# Fitting a minibinder to a bacterial DUF1810 protein

On this bacterial DUF1810 domain-containing protein, the binder covers a glycine-rich loop, a neighboring tryptophan, a helix bearing methionine and lysine, and a stretch near the C-terminus. The 89-residue minibinder meets that surface with its second and third helices.

Target: MSTDRFLTAQAKPHAGYATALRELRAGEKVSHWIWYIFPQLAGMGRSDVAIRFALDDADEAREYLAEPTLRARLTEAVATVHTQMQPPRSIPLRTLMGGGIDAMKLVSSLTLFEYVSRGNPDCSTLLAHAEAVLAVATVQGYPRCAFTLAALARG

Starting binder: QSKLTAEEMAQMKAMMKALMKALKKKQKKRRRRKHHHHHHHSHQQFQFLIDLLKEALADMDGPDAADNPDLQDDLKDVPFQVYMQMLAQ

Computed backbone of the complex, before any changes:
Amino acid sequence: MSTDRFLTAQAKPHAGYATALRELRAGEKVSHWIWYIFPQLAGMGRSDVAIRFALDDADEAREYLAEPTLRARLTEAVATVHTQMQPPRSIPLRTLMGGGIDAMKLVSSLTLFEYVSRGNPDCSTLLAHAEAVLAVATVQGYPRCAFTLAALARG
Amino acid sequence: QSKLTAEEMAQMKAMMKALMKALKKKQKKRRRRKHHHHHHHSHQQFQFLIDLLKEALADMDGPDAADNPDLQDDLKDVPFQVYMQMLAQ
């Protein structure tokens, strides 16, 4: 699968990457951008948008991170999530993500990217941010995605 | 085409309610088997899935559900993702 679909979706003037980053910095997700800003492993979504932006396996997630723009954007977005959850803002993940559904989707995405970032020196900053967000998310009742962990353990 | 019919909405609600019942049953069994030590991670995994289903059911009953295709896309994913995570436990 080509990473072009993510770059195209993120370039949209409405609900693109700039919108996503602005909403996270404001403290609450409002627009519908979760699927192509925080992609998930395939097999968990039934909507057309979830299927379109699903990553088939760990190798496709590695291809995503090999694209420098996508890697930089994901790193910045995850760092922003972490910052907003820390003092002084201390925003709960559920509030920041505009509800529990997208908090779960974020955690599913980061479960995948935490795994594929290990051992890649280009991803060391992303890995650190993902680990920090997942640690706080776990305390807030959003544990790592069991489906993603099981799929990665098999492959 | 992402818009759900009234029948599809009703089927999705029924599936979410059945999943919630199954998760509550698993949660009850898990609590009775724990004796002495404690790690609440497995309890949290069932509870967060139950809470997600409650949120999705409330959203489906809200005034926006029938006319918001982006919300419907979010809601379509919930029962399948919950089911797949429940099975992976």

All structures and binding effects here come from a computer model, with nothing measured. Each round mutates the template, the best binder so far.

## Helix 3 and the adjoining helix 2

What do H41→W and D77→Y do together? Binder H41 has no steady contact, while D77 hydrogen-bonds to the target's W35, S47 and the R46–S47 backbone, and forms a salt bridge with K105. The calculation disfavors the pair. W41 stays uninvolved, Y77 packs against target W35, M44, I101 and K105, and the pose shifts. Packing seems a poor substitute for the polar bonds.

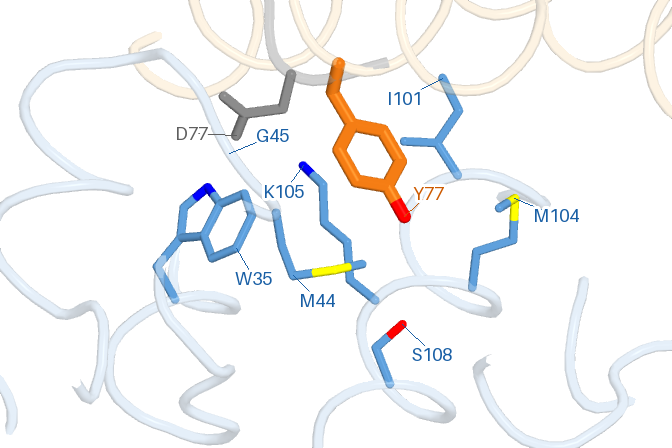
D77→Y near W35, M44 and K105, with the old side chain gray, the new one orange and target residues blue. Dashes in these pictures mark polar contacts in a single prediction; some don't hold up in repeat predictions, and the text doesn't count them.

What about D77→E, which keeps the charge, with M84→H? Binder M84 rests on target F147. Predicted binding is greatly reduced. H84 still touches F147, and E77 keeps the side-chain bonds but loses those to the backbone, perhaps because it is too long.

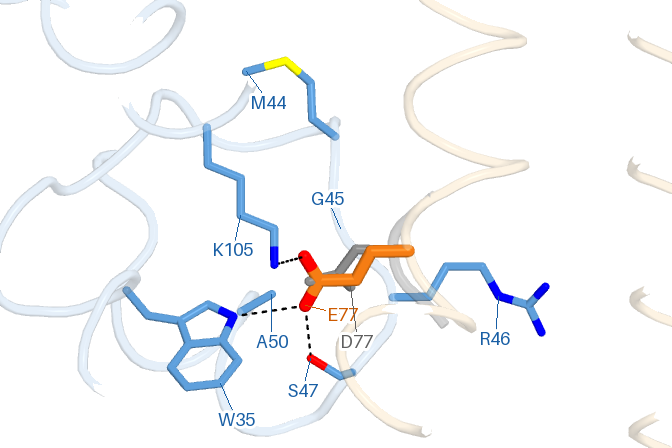
D77→E among target W35, R46, S47 and K105.

Is there room for F48→Y? Binder F48 lies against target M104, Y142 and P143. The mutation is predicted to be neutral and is not kept. Y48 touches only P143, suggesting some tolerance here.

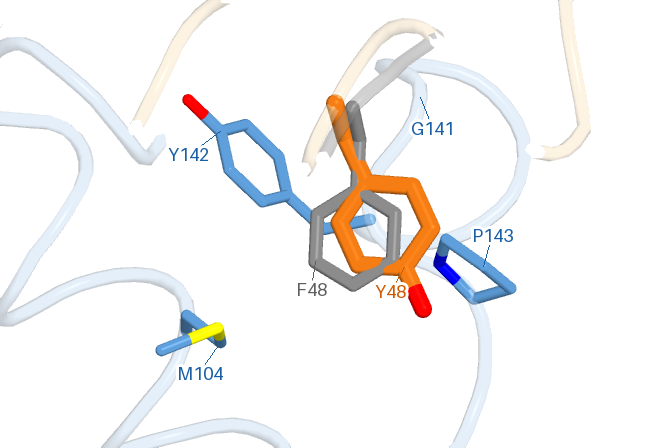
F48→Y beside target M104, Y142 and P143.

Can D73→V and D74→W replace neighboring acids? Binder D73 contacts target W35, S47 and V49; D74 touches W35 and pairs with K105, though it sits near the like-charged D102. The model finds this binder much less likely to bind. V73 retains only W35 and W74 meets I101, so lost packing and the lost salt bridge may both matter.

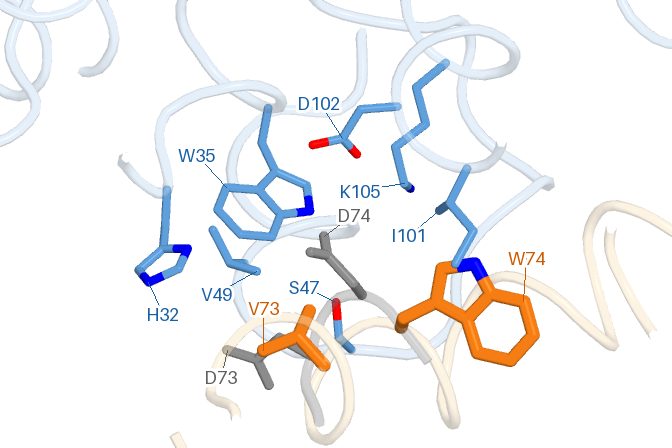
D73→V and D74→W near target W35, I101 and K105.

How do L52→F, D77→F and M84→V fare? Binder L52 sits against target G100, I101 and M104, D77 holds the loop, and M84 touches F147. The set is strongly disfavored by the calculation. The pose moves, F52 keeps the same partners and V84 loses contact. F77 packs but cannot form aspartate's polar bonds, a plausible part of the cost.

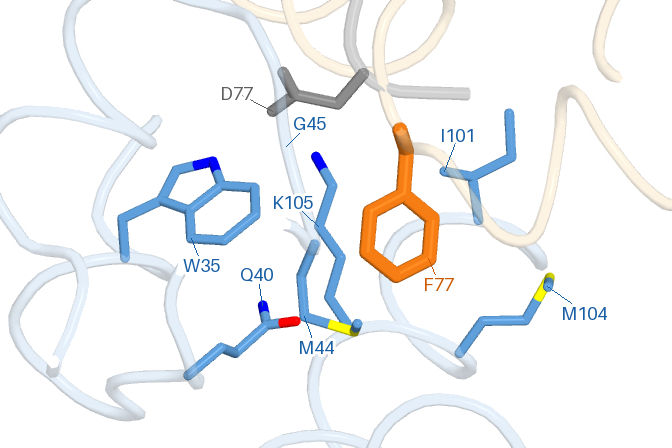
D77→F among target W35, M44, I101 and K105.

## Along the target's G43–S47 loop

Does K76→R matter? Binder K76 leans on target S47. Predicted binding is improved, and R76 enters the template. It still leans on S47, while binder D70 gains a hydrogen bond to target H32 and A88 reaches F147. The benefit may come from subtle reseating, since the local contact doesn't explain it.

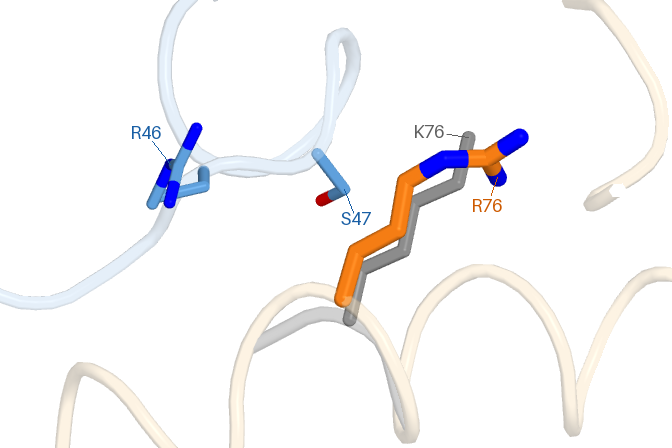
K76→R beside target R46 and S47.

What follows from P69→A, D77→Y and Q85→K? Binder P69 has no lasting contact, D77 bonds to the loop, and Q85 touches target C145. The combination is predicted to be highly deleterious. The model cannot place the binder reliably; losing D77 is a likely contributor, though it is not isolated here.

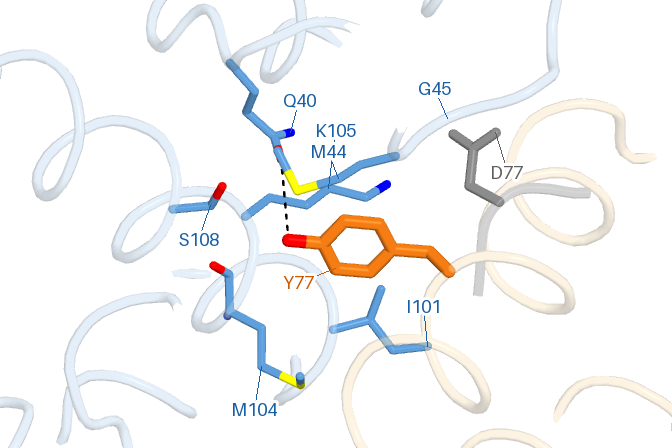
D77→Y near target M44, I101 and K105.

Can D77→S alone do aspartate's job with target W35, R46, S47 and K105? Predicted binding falls sharply, and no trustworthy arrangement emerges. Serine can hydrogen-bond, but probably lacks the reach and charge needed to tie these residues together.

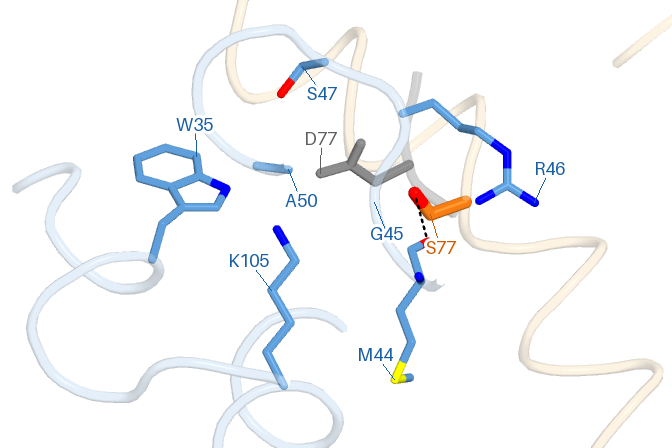
D77→S near target W35, R46, S47 and K105.

What does Q81→R bring? Binder Q81 hydrogen-bonds to target Q40 and lies against M44 and M104. Predicted binding is essentially unchanged, so the template stands. R81 keeps the Q40 bond and adds one to target S108, but D77's salt bridge with K105 disappears, possibly offsetting the gain.

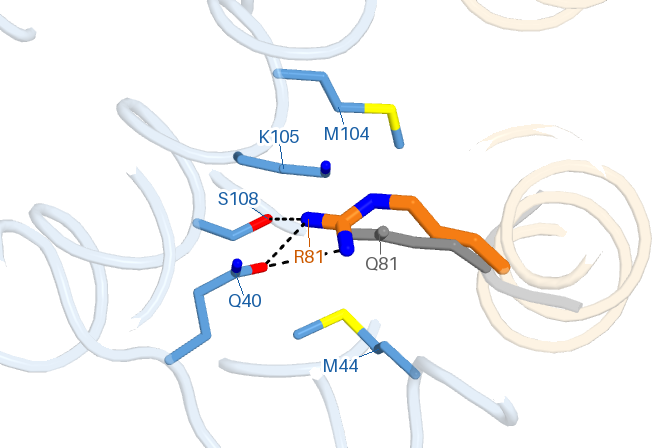
Q81→R among target Q40, M44, K105 and S108.

How do F48→Y and D77→E combine? Binder F48 now touches target M104 and P143, and D77 has its usual bonds. By the model, binding becomes far less likely. Y48 keeps both partners, whereas E77 loses W35 and the loop backbone. Since F48→Y was neutral on the earlier template, glutamate is the likelier cause.

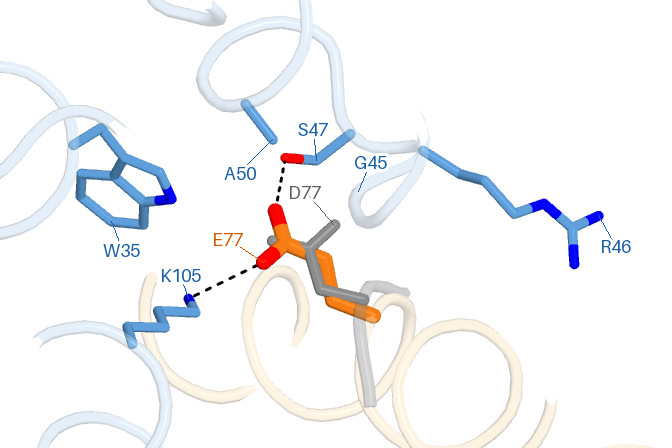
D77→E beside target W35, R46, S47 and K105.

## The rim of the interface

Can the end of helix 3 take A88→P? Binder A88 nestles against target A146 and F147. The calculation strongly disfavors it. P88 touches neither, and distant contacts with target H32 and G141 vanish too. Proline, which lacks a backbone NH, probably distorts the last turn.

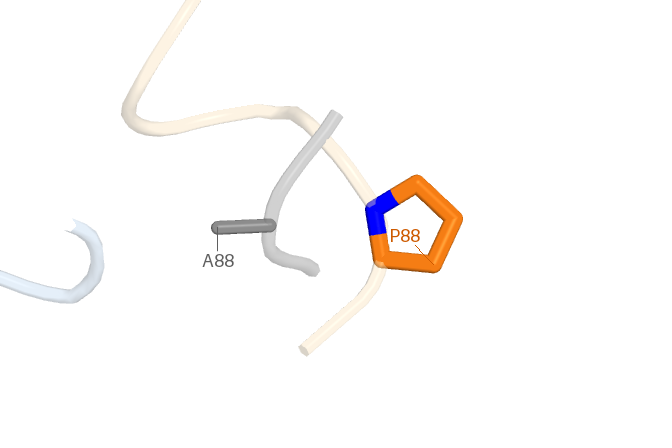
A88→P, with the old binder laid onto the new pose and no target residue near enough to draw.

What happens with Q44→N, L52→Y and D73→I? Binder Q44 touches target G141 and bonds to the T138 backbone, L52 meets G100, I101 and M104, and D73 meets W35, S47 and V49. Predicted binding is much reduced. Y52 keeps its partners, but the shorter N44 loses contact and I73, like valine before it, retains only W35. Either loss could contribute.

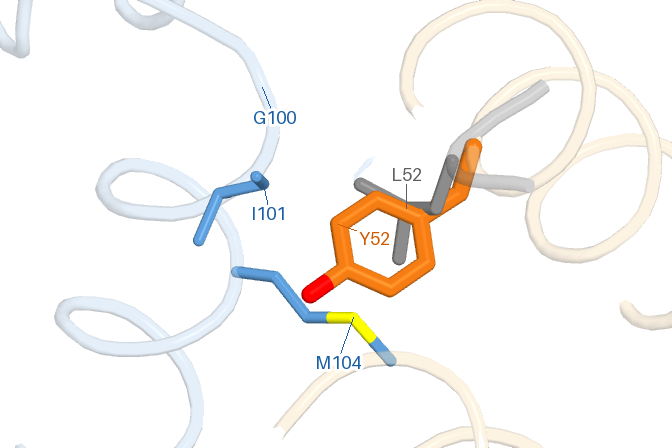
L52→Y against target G100, I101 and M104.

And E55→M, D74→E and A88→G? Binder E55 pairs with target R94 and bonds to the G100 backbone, D74 touches I101 near D102, and A88 meets A146 and F147. The trio is predicted to be severely deleterious, leaving the binder's position uncertain. Methionine cannot form a salt bridge and glycine tends to loosen helices, but the causes cannot be separated.

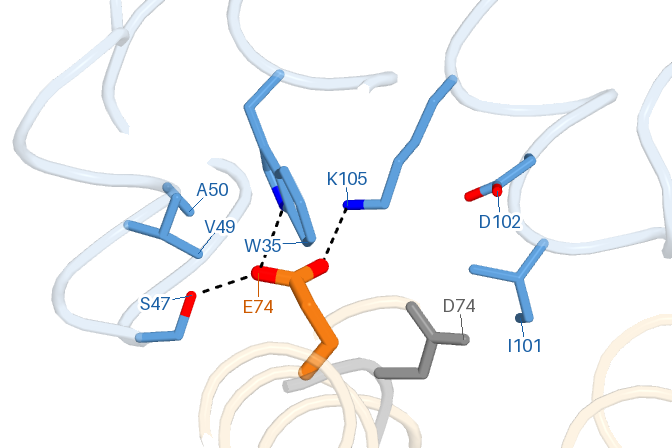
D74→E near target I101, D102 and K105.

## Across the loop and the M104 patch

Will the smaller side chains of E55→D and F80→I serve? Binder E55 holds target R94 and G100, while F80 covers G43 through R46. The pair is predicted to be neutral and is set aside. D55 keeps the salt bridge and I80 covers most of the same loop, suggesting that neither the G100 bond nor the aromatic ring is essential.

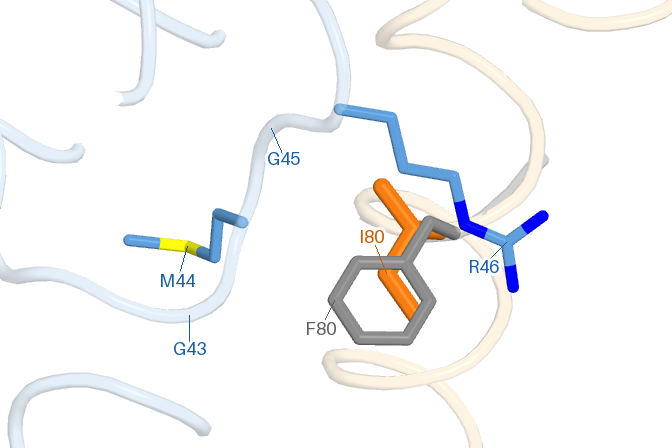
F80→I over target G43, M44, G45 and R46.

What comes of D70→K with F80→Q? Binder D70 hydrogen-bonds to target H32, and F80 lies along the loop. The calculation favors the pair, and both join the template. K70 still touches H32 and forms a salt bridge with target D102, while Q80 hydrogen-bonds to R46 and the G43 backbone. Better charge pairing and a polar partner for the loop could each help.

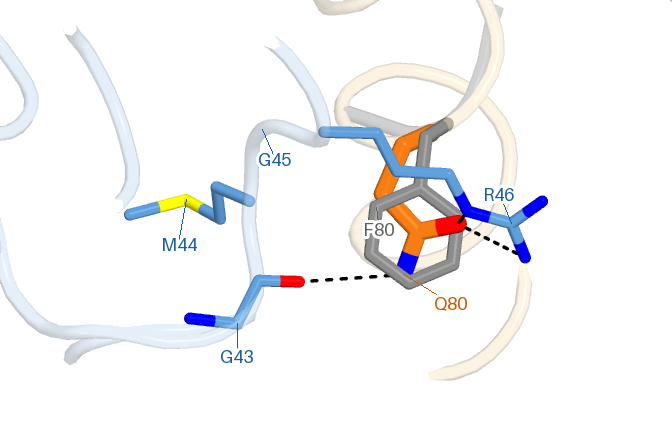
F80→Q along target G43, M44, G45 and R46.

How does the interface take F48→M, L52→V and Q81→M? All three binder residues touch target M104; F48 also meets Y142 and P143, L52 meets G100 and I101, and Q81 meets Q40 and M44. The model rates this binder more likely to bind, so all three carry forward. M48 keeps its partners, V52 touches only M104, and M81 gives up the Q40 bond while packing against M44, M104 and K105. Flexible nonpolar chains may fit this methionine-rich patch better, though no single mutation can be credited.

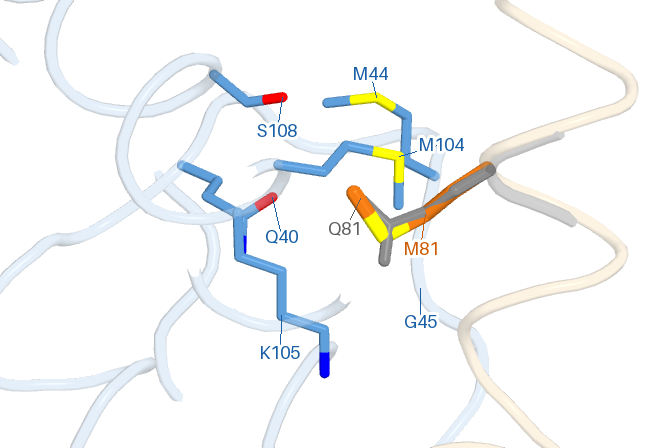
Q81→M among target Q40, M44, M104 and K105.

Does M16→L in helix 1 have any effect? Binder M16 makes no steady contact with the target. Predicted binding stays about the same, and the mutation is dropped. L16 makes no steady contact either, which probably explains the indifference.

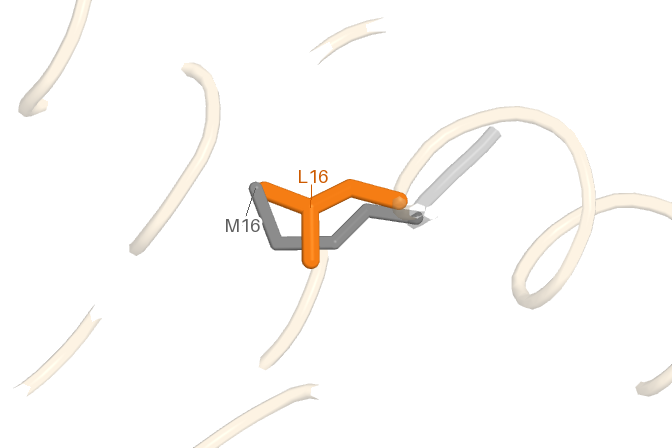
M16→L, with no target residue close enough to show.

## What this target wants

The best design carries F48→M, L52→V, D70→K, K76→R, F80→Q and Q81→M, and its predicted binding is far better than the starting binder's, with a confidently modelled interface.

Final binder: QSKLTAEEMAQMKAMMKALMKALKKKQKKRRRRKHHHHHHHSHQQFQMLIDVLKEALADMDGPDAADNPKLQDDLRDVPQMVYMQMLAQ

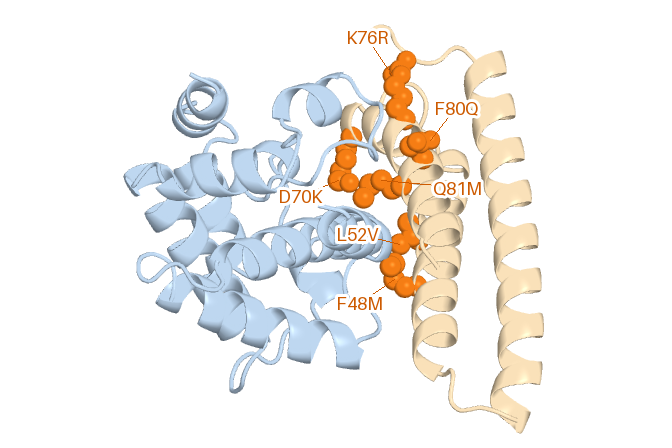
The final complex, with the target pale blue, the binder pale orange and mutated side chains as orange spheres.

Above all, the predictions favor aspartate at binder position 77, linking target W35, the R46–S47 backbone and K105. Every design replacing it fares worse, even with glutamate. Around it they favor R76 and, as a pair, Q80 on the loop and K70 opposite target D102. Against target M104 they favor modest nonpolar side chains, with M48, V52 and M81 tested as a group.

At the rim, the favored designs keep an acid at 55 for target R94, along with Q44, D73, D74, M84 and A88, although most evidence for these comes from combined mutations. The predictions argue against proline at 88 and, less directly, against aromatics at 52 or nonpolar replacements at 73 and 74.